Interface variants of a nanobody against a HicB family antitoxin

The target was a type II toxin-antitoxin system HicB family antitoxin from Pseudomonadota.

Target sequence: MNNKMTYAGFYNDKHGVTMLARVVLDGWLFGFIPDTEDCAGWQLGQMQALTEKIEAEWDKYGNLPSRLPPELRERHTALYKMAVDRAREKGWDPELGEDE

Starting nanobody, numbered sequentially along the chain: QVQLVESGGGLVQPGGSLRLSCAASGFPFSSHNMIWVRQAPGKGPEWIAYIDSDGSVMRDDSTKGRFTISRDNAKNTLYLQMTSLKPEDTALYYCARFRFYRLTIDYRGPGTQVTVSS

Computed backbone of the complex, before any changes:
């Protein structure tokens, strides 16, 4: 079955800090994708495969940002602050999470 | 018992618009990923739009943004807004529950027919 569906990319994801947006953020965090890659045009299977790598890496740290080495913890904080700030500038409200 | 029931299909002229709805029950809709699939007579199914539980979407490139998937978790309802419809969009459209890690569908509805004809 030909899977033609693609992700719009982190910079074009207008739905807030979503599951797919977090896949990109953690891909950047752990260096699984270069900082010039926001997964625009990636197919569902590519996103799923990246997610599996990310989950395996998180397992090393007990799935807790506080357990990251200091350098990664600082990057995680910076990446997620950027993502939240950007999403709120576009009108995302995490308290309303039921629409979009 | 999982149920998915589509509505909103019908006959429409080329260039027209339709909004499909999918009413979900029997499972925690707000925590599940969903997909719209279409199937024309004599053809295999096509995955046309995916939405995760947080609302992030993936769309079929061939529709060039004419189809927009969305969800209302408070109403347990999935939507497909279709615009600029073409005869080749004629198909049975159904919603389905999607298992992201297996890349598979585990439940689907009976579908709603969309027919685009002069």
């Amino acid at each position: 079955m030909n899977n033609k569906m693609t992700y719009a990319g982190f910079y074009n994801d207008k739905h807030g800090v979503t599951m797919l947006a977090r896949v990109v953020l953690d891909g950047w965090l752990f260096g699984f994708i270069p900082d010039t890659e926001d997964c625009a045009g990636w197919q569902l299977g590519q996103m799923q495969a990246l997610t599996e790598k990310i989950e395996a890496e998180w397992d090393k740290y007990g799935n807790l940002p506080s357990r990251l080495p200091p350098e990664l913890r600082e990057r995680h904080t910076a990446l997620y602050k950027m993502a939240v700030d950007r999403a709120r500038e576009k009108g995302w409200d995490p308290e309303l999470g039921e629409d979009e | 018992q999982v149920q998915l029931v589509e509505s909103g299909g019908g006959l429409v002229q080329p260039g027209g618009s339709l909004r499909l709805s999918c009413a979900a029950s029997g499972f925690p809709f707000s925590s599940h990923n969903m997909i719209w699939v279409r199937q024309a007579p004599g053809k295999g199914p096509e995955w046309i739009a995916y939405i995760d539980s947080d609302g992030s979407v993936m769309r079929d490139d061939s529709t060039k943004g004419r189809f927009t998937i969305s969800r209302d978790n408070a109403k347990n309802t999935l939507y497909l807004q279709m615009t600029s419809l073409k005869p080749e969009d004629t198909a049975l459209y159904y919603c389905a529950r999607f298992r992201f890690y297996r890349l598979t569908i585990d439940y689907r509805g009976p579908g709603t027919q969309v027919t685009v004809s002069s």

All structures and binding effects were predicted by computation, and none was measured.

1. The first round applied D54R+F98L+F100Y to the starting template. In the binder's CDR2, Asp54 touched target Thr18, hydrogen-bonded to the Met19 backbone and formed a salt bridge with Arg22. In CDR3, Phe98 and Phe100 met target Leu44, with Phe100 also reaching Met19, Met47, Gln48 and Thr51. Introducing these edits was predicted to lower binding sharply. No reliable pose emerged; charge reversal or disturbed aromatic packing could have been responsible.

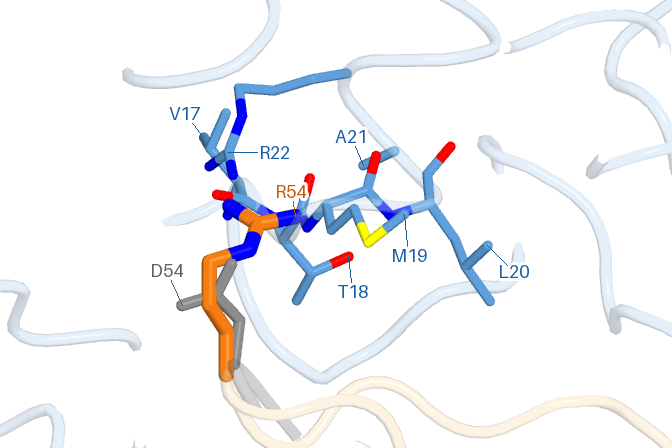
D54R laid onto the earlier pose near target Thr18, Met19 and Arg22, with the old side chain gray, the new one orange and target residues blue. Only one of the repeated predictions is pictured each time, with dashes for its possible hydrogen bonds; the text goes by what most predictions agree on, which may be fewer bonds.

2. V57M+M58Y changed binder Val57, which only grazed the target, and Met58, which lay against target Met5, Thr6, Tyr7, Leu20, Gln43 and Leu44. Relative to the template, the pair made the modelled interaction much weaker. The binder could not be placed with confidence, perhaps because a rigid ring fitted poorly where flexible methionine had been.

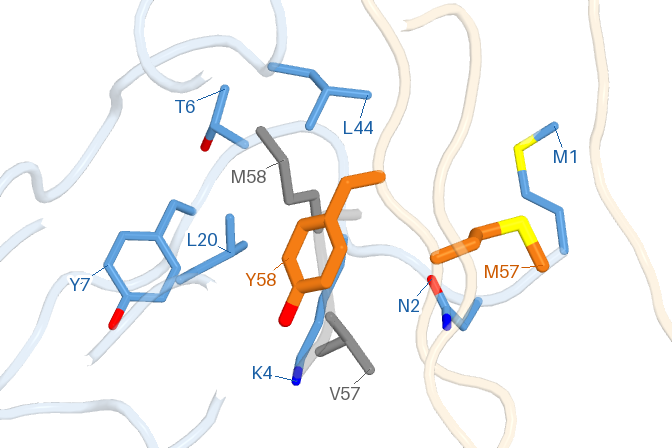
V57M+M58Y beside target Thr6, Tyr7, Leu20 and Leu44.

3. M58L+R59Y altered the same methionine and binder Arg59, whose backbone hydrogen-bonded to that of target Thr6. The edits yielded a tighter predicted binder, which became the template. Leu58 kept target Met5, Thr6, Tyr7 and Leu44, Tyr59 kept the backbone bond, and binder Phe100 gained target Leu20. Leucine apparently suited this greasy patch, although neither edit could be credited alone.

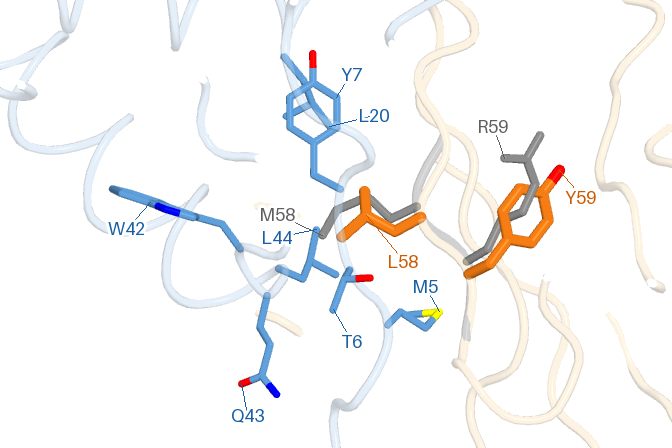
M58L+R59Y with target Met5, Thr6, Tyr7 and Leu44.

4. Y59F removed the hydroxyl from binder Tyr59, which held target Thr6 through its backbone. With this edit, computed affinity fell. The backbone bond survived and binder Glu46 gained contact with target Met1, so the contacts did not explain the decline.

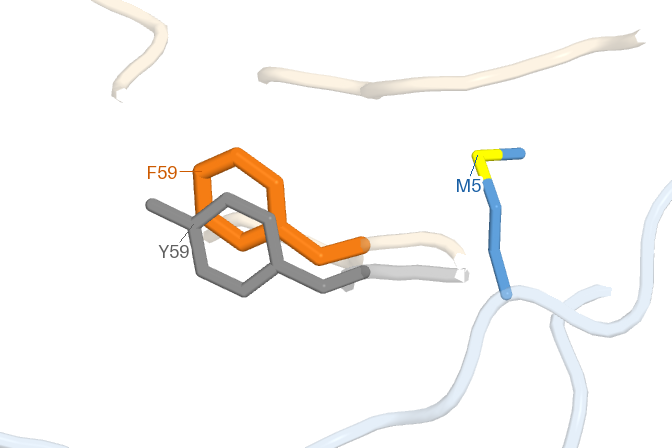
Y59F near target Met5.

5. Y101M replaced binder Tyr101, which rested on target Thr51 and Glu55, hydrogen-bonded to Glu55 and bound Gln48 through its own backbone. Introducing it was predicted to leave binding about the same, and the template was retained. Met101 kept the backbone bond and lay against target Thr51 and Glu52, packing that may have offset the lost Glu55 bond.

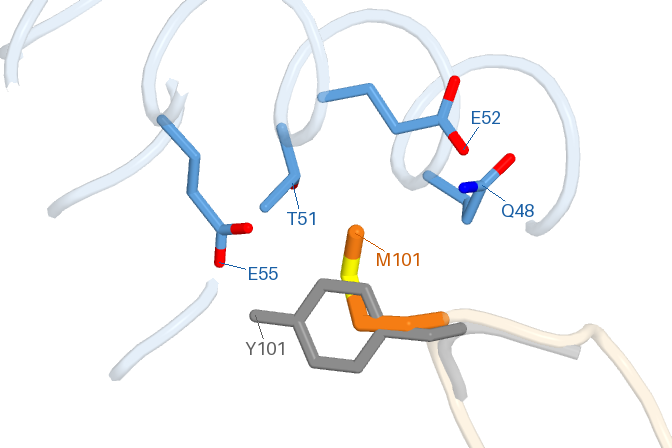
Y101M with target Gln48, Thr51, Glu52 and Glu55.

6. H32N+L58M+Y59R changed binder His32, a CDR1 residue without steady target contact, and reverted the two positions beside target Thr6. The modelled interaction was weaker than the template's. Asn32 made no steady contact either, while Met58 regained target Leu20 and Gln43. The result mirrored round 3, suggesting that broader contact was not sufficient in itself.

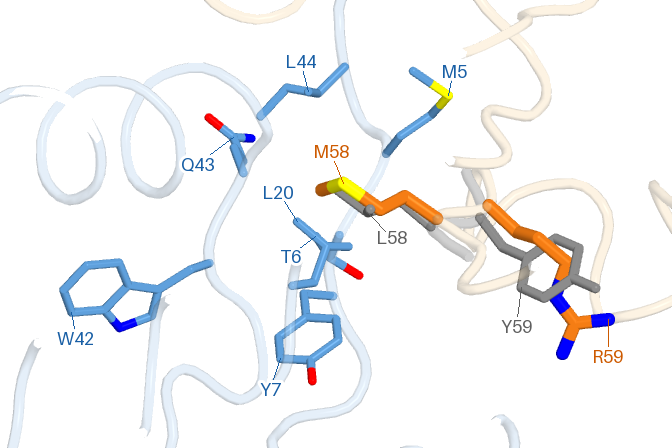
L58M+Y59R with target Thr6, Leu20, Gln43 and Leu44.

7. S53P+F100L altered binder Ser53, which had no lasting target contact, and Phe100, which touched target Met19, Leu20, Leu44, Gln48 and Thr51. It yielded a far looser predicted binder with no dependable pose. Leucine may have underfilled the ring's site, or proline may have distorted CDR2.

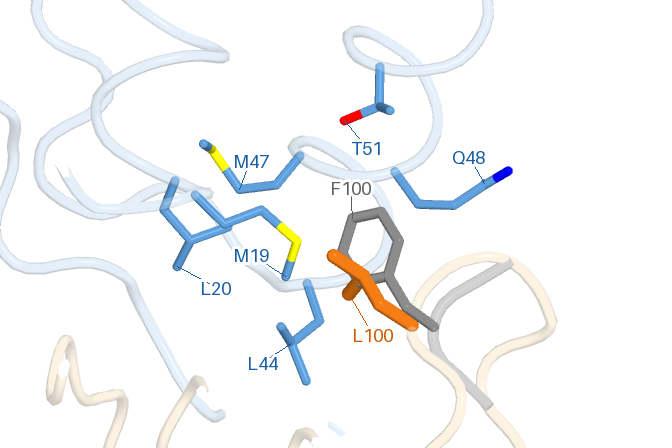
F100L among target Met19, Leu20, Leu44, Gln48 and Thr51.

8. D54G+Y101M removed the binder's Asp54 side chain from target Thr18 and Met19, and again replaced the tyrosine beside target Glu55. Computed affinity held roughly steady, and the template stayed. Gly54 only brushed the target, Met101 behaved as in round 5, and binder Asp52 gained packing against target Met19, possibly in compensation.

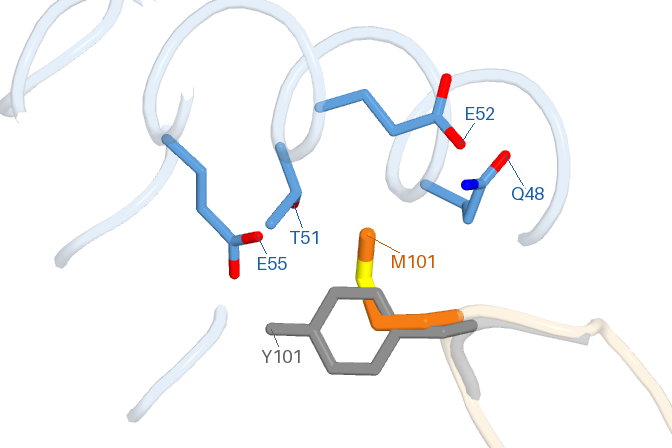
Y101M beside target Gln48, Thr51, Glu52 and Glu55.

9. D54G+L58M+Y59R combined the same truncation near target Thr18 with the reversions beside target Thr6. Introducing these edits raised predicted binding, and the variant became the template. Met58 recovered its wider contacts, while binder Asp52 packed against target Met19 and hydrogen-bonded to its backbone. This design differed from the start only by D54G, which isolated glycine as helpful alongside Met58 and Arg59. It plausibly let the loop settle so that Asp52 could take over the backbone bond.

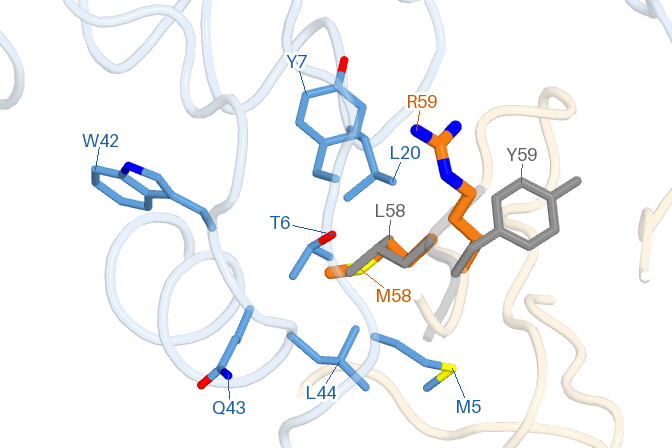
L58M+Y59R beside target Met5, Thr6, Tyr7 and Leu20.

10. D52E+S56D+M58L changed binder Asp52, bonded to the backbone of target Met19 and Leu20; Ser56, bonded to target Asp13 and Thr18; and Met58 in its hydrophobic patch. Relative to the template, the modelled interaction was much weaker, and the pose shifted. Glu52 kept the backbone bonds and Leu58 lost target Leu20, while Asp56 placed a negative charge close to target Asp13. That repulsion was a likely cause, though it was not tested alone.

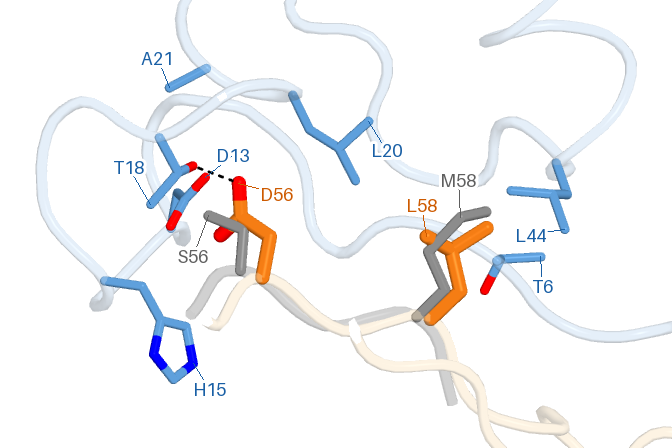
S56D+M58L with target Asp13, Thr18, Leu20 and Leu44.

11. M58Y alone replaced the binder methionine lying among target Met5, Tyr7, Leu20 and Leu44. It yielded a far looser predicted binder that could not be reliably positioned. Tyrosine was thus enough to reproduce the outcome of round 2, probably because the site could not accommodate its bulk.

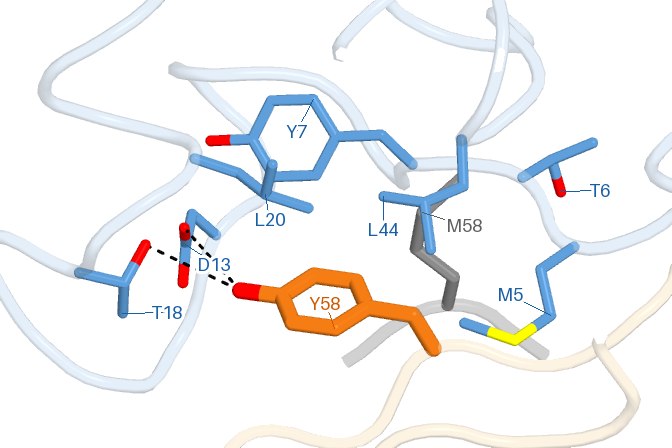
M58Y among target Met5, Tyr7, Leu20 and Leu44.

12. M58Q put glutamine at the same binder position, facing the same target patch. Computed affinity fell steeply, and no convincing pose remained. Because glutamine resembles methionine in length, the likely difficulty was burying a polar amide among hydrophobic groups.

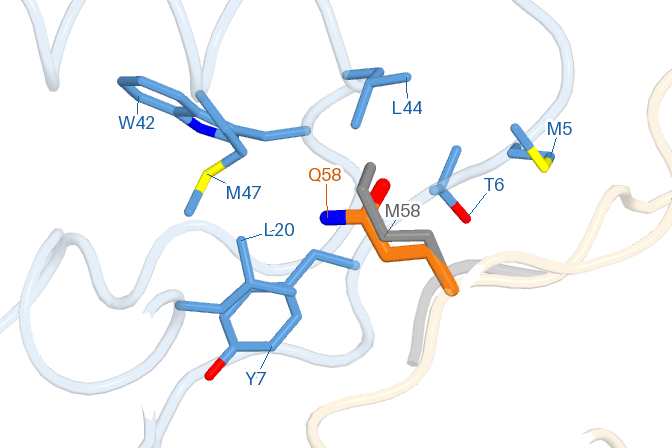
M58Q laid onto the earlier pose near target Met5, Tyr7, Leu20 and Leu44.

13. Y50R replaced binder Tyr50, whose CDR2 side chain lay against target Met5, Leu20 and Leu44. Introducing it was predicted to lower binding greatly. The placement of the binder became uncertain, presumably because a charged group was ill suited to this nonpolar surface.

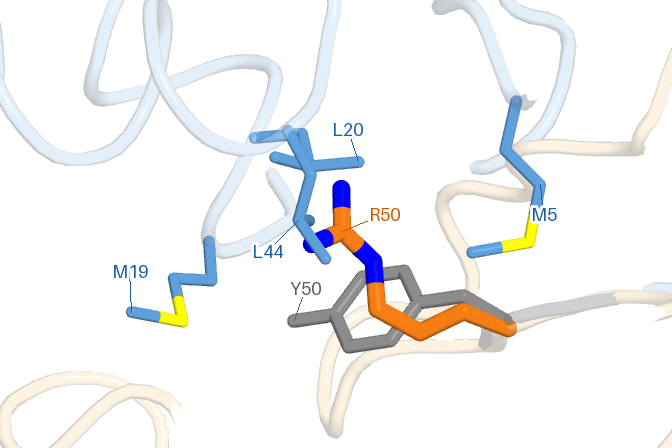
Y50R laid onto the earlier pose near target Met5, Met19, Leu20 and Leu44.

14. Y101M was applied to the current template, in which binder Tyr101 touched target Met19, Thr51 and Glu55 and hydrogen-bonded to Gln48 and Glu55. The edit made the modelled interaction stronger and was carried forward. Met101 kept the backbone bond to Gln48 and lay along target Thr51, Glu52 and Glu55, while binder Ile35 regained target Met5. A flexible chain may have followed this helix better, but the neutral result of round 5 implied that any advantage depended on the CDR2 sequence.

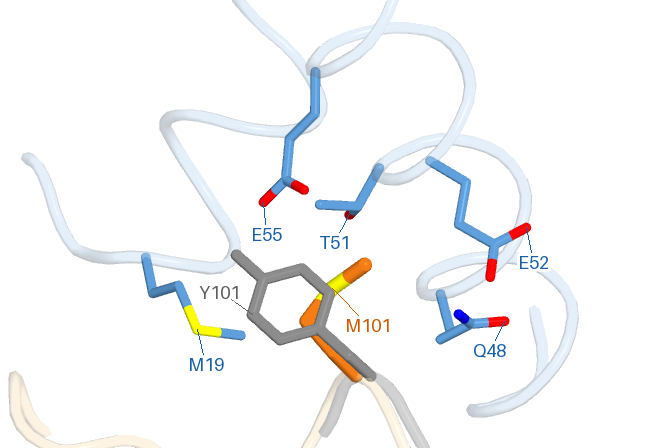
Y101M with target Met19, Gln48, Thr51, Glu52 and Glu55.

15. G55Y+R59F changed two binder residues that bonded through their backbones, Gly55 to target His15 and Arg59 to target Thr6. The pair yielded a looser predicted binder. Phe59 kept its bond, but Tyr55 exchanged the His15 bond for contact with target Asp99. The bonds to the target's Met19 and Leu20 backbone passed from binder Asp52 to Ser56, suggesting that the loop had rearranged without its glycine.

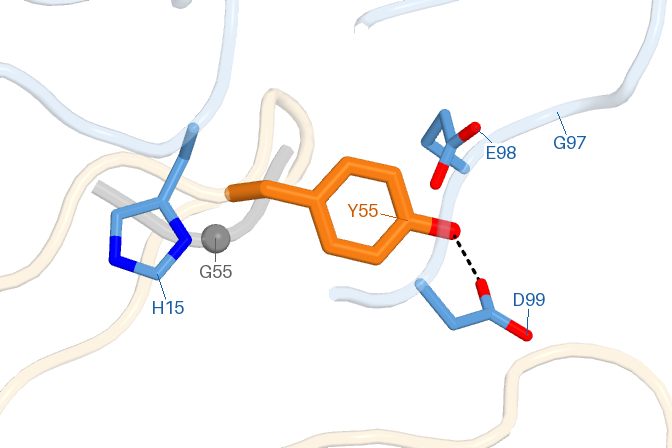
G55Y near target His15, Glu98 and Asp99.

16. Y50F+S56H+R59Q altered binder Tyr50 on target Met5, Leu20 and Leu44, Ser56 at target Asp13 and Thr18, and Arg59 at target Thr6. With these edits, computed affinity dropped sharply. His56 kept the serine's hydrogen bonds and added contacts, and Gln59 kept the backbone bond. However, Phe50 touched only target Met5 and Met19, and binder Asp52 and Asp61 lost their bonds to target Met19 and Thr6, respectively. Altered ring packing or crowding by histidine could have contributed.

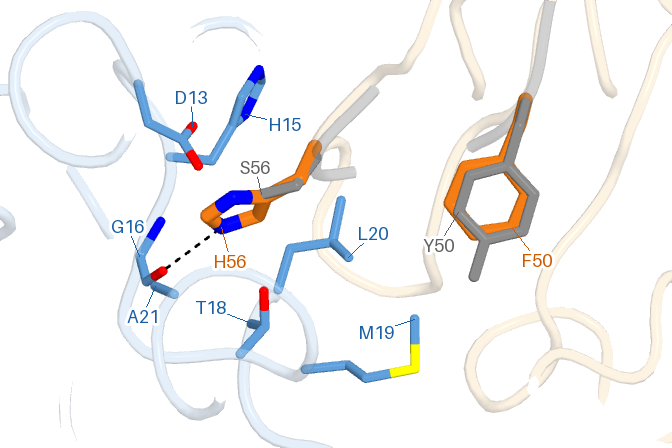
Y50F+S56H with target Asp13, His15, Thr18, Met19 and Leu20.

17. Y50F+D52G+G54F changed the same tyrosine, binder Asp52 at the backbone of target Met19 and Leu20, and Gly54, which skimmed target His15 and Thr18. Introducing them lowered predicted binding substantially. Phe50 again lost target Leu20 and Leu44, Gly52 made no steady contact, and Phe54 leaned on target Thr18. The loop's bonds to target Asp13 and His15 also vanished, pointing to a disrupted polar network that no single edit could be blamed for.

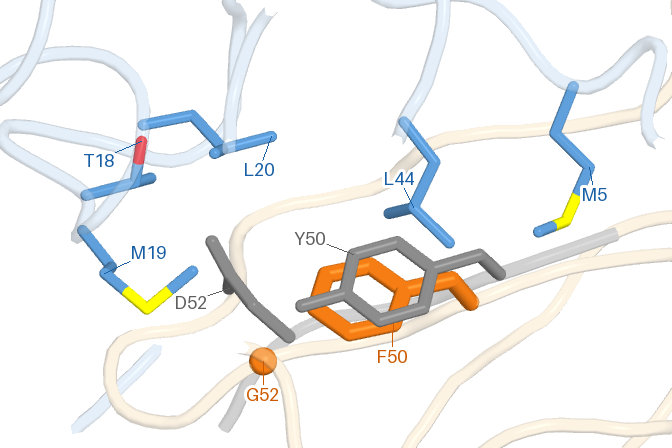
Y50F+D52G with target Met5, Thr18, Met19, Leu20 and Leu44.

The best design was the template from round 14, which carried D54G+Y101M relative to the start. It was predicted to bind far better than the starting nanobody, with a confidently modelled interface.

Final sequence: QVQLVESGGGLVQPGGSLRLSCAASGFPFSSHNMIWVRQAPGKGPEWIAYIDSGGSVMRDDSTKGRFTISRDNAKNTLYLQMTSLKPEDTALYYCARFRFMRLTIDYRGPGTQVTVSS

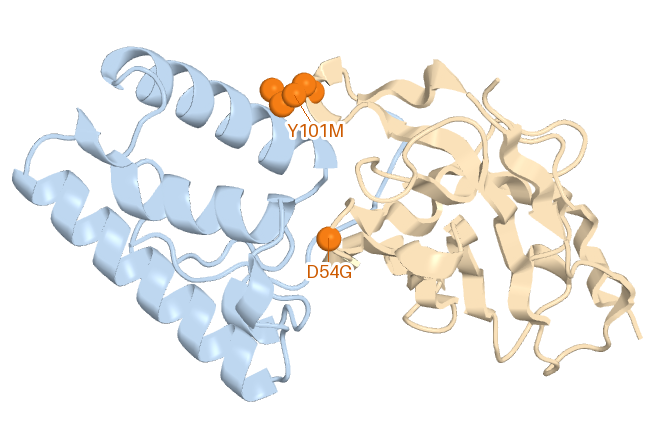
The whole final complex, with the target pale blue, the binder pale orange and the side chains that differ from the start as orange spheres.

Overall, the predictions favored a binder that covered the hydrophobic surface around target Met5, Leu20 and Leu44 with Trp47, Tyr50, Met58, Phe98 and Phe100. Binder position 58 called for a nonpolar, nonaromatic side chain, either methionine or, in a suitable background, leucine. Tyrosine was preferred at 50 and phenylalanine at 100, although the latter was never edited alone.

Beside this core, the predictions favored a compact CDR2 loop, with Asp52 bonding to the target's Met19 and Leu20 backbone, glycines at 54 and 55, and a small neutral Ser56 meeting target Asp13 and Thr18. Binder positions 59 and 101 supplied backbone bonds to target Thr6 and Gln48, and their preferred side chains, finally arginine and methionine, appeared to depend on the rest of the design. The clearest things to avoid were tyrosine or glutamine at 58 and arginine at 50. Combined edits also argued, less directly, against a negative charge near target Asp13 and bulky residues at binder positions 54 to 56.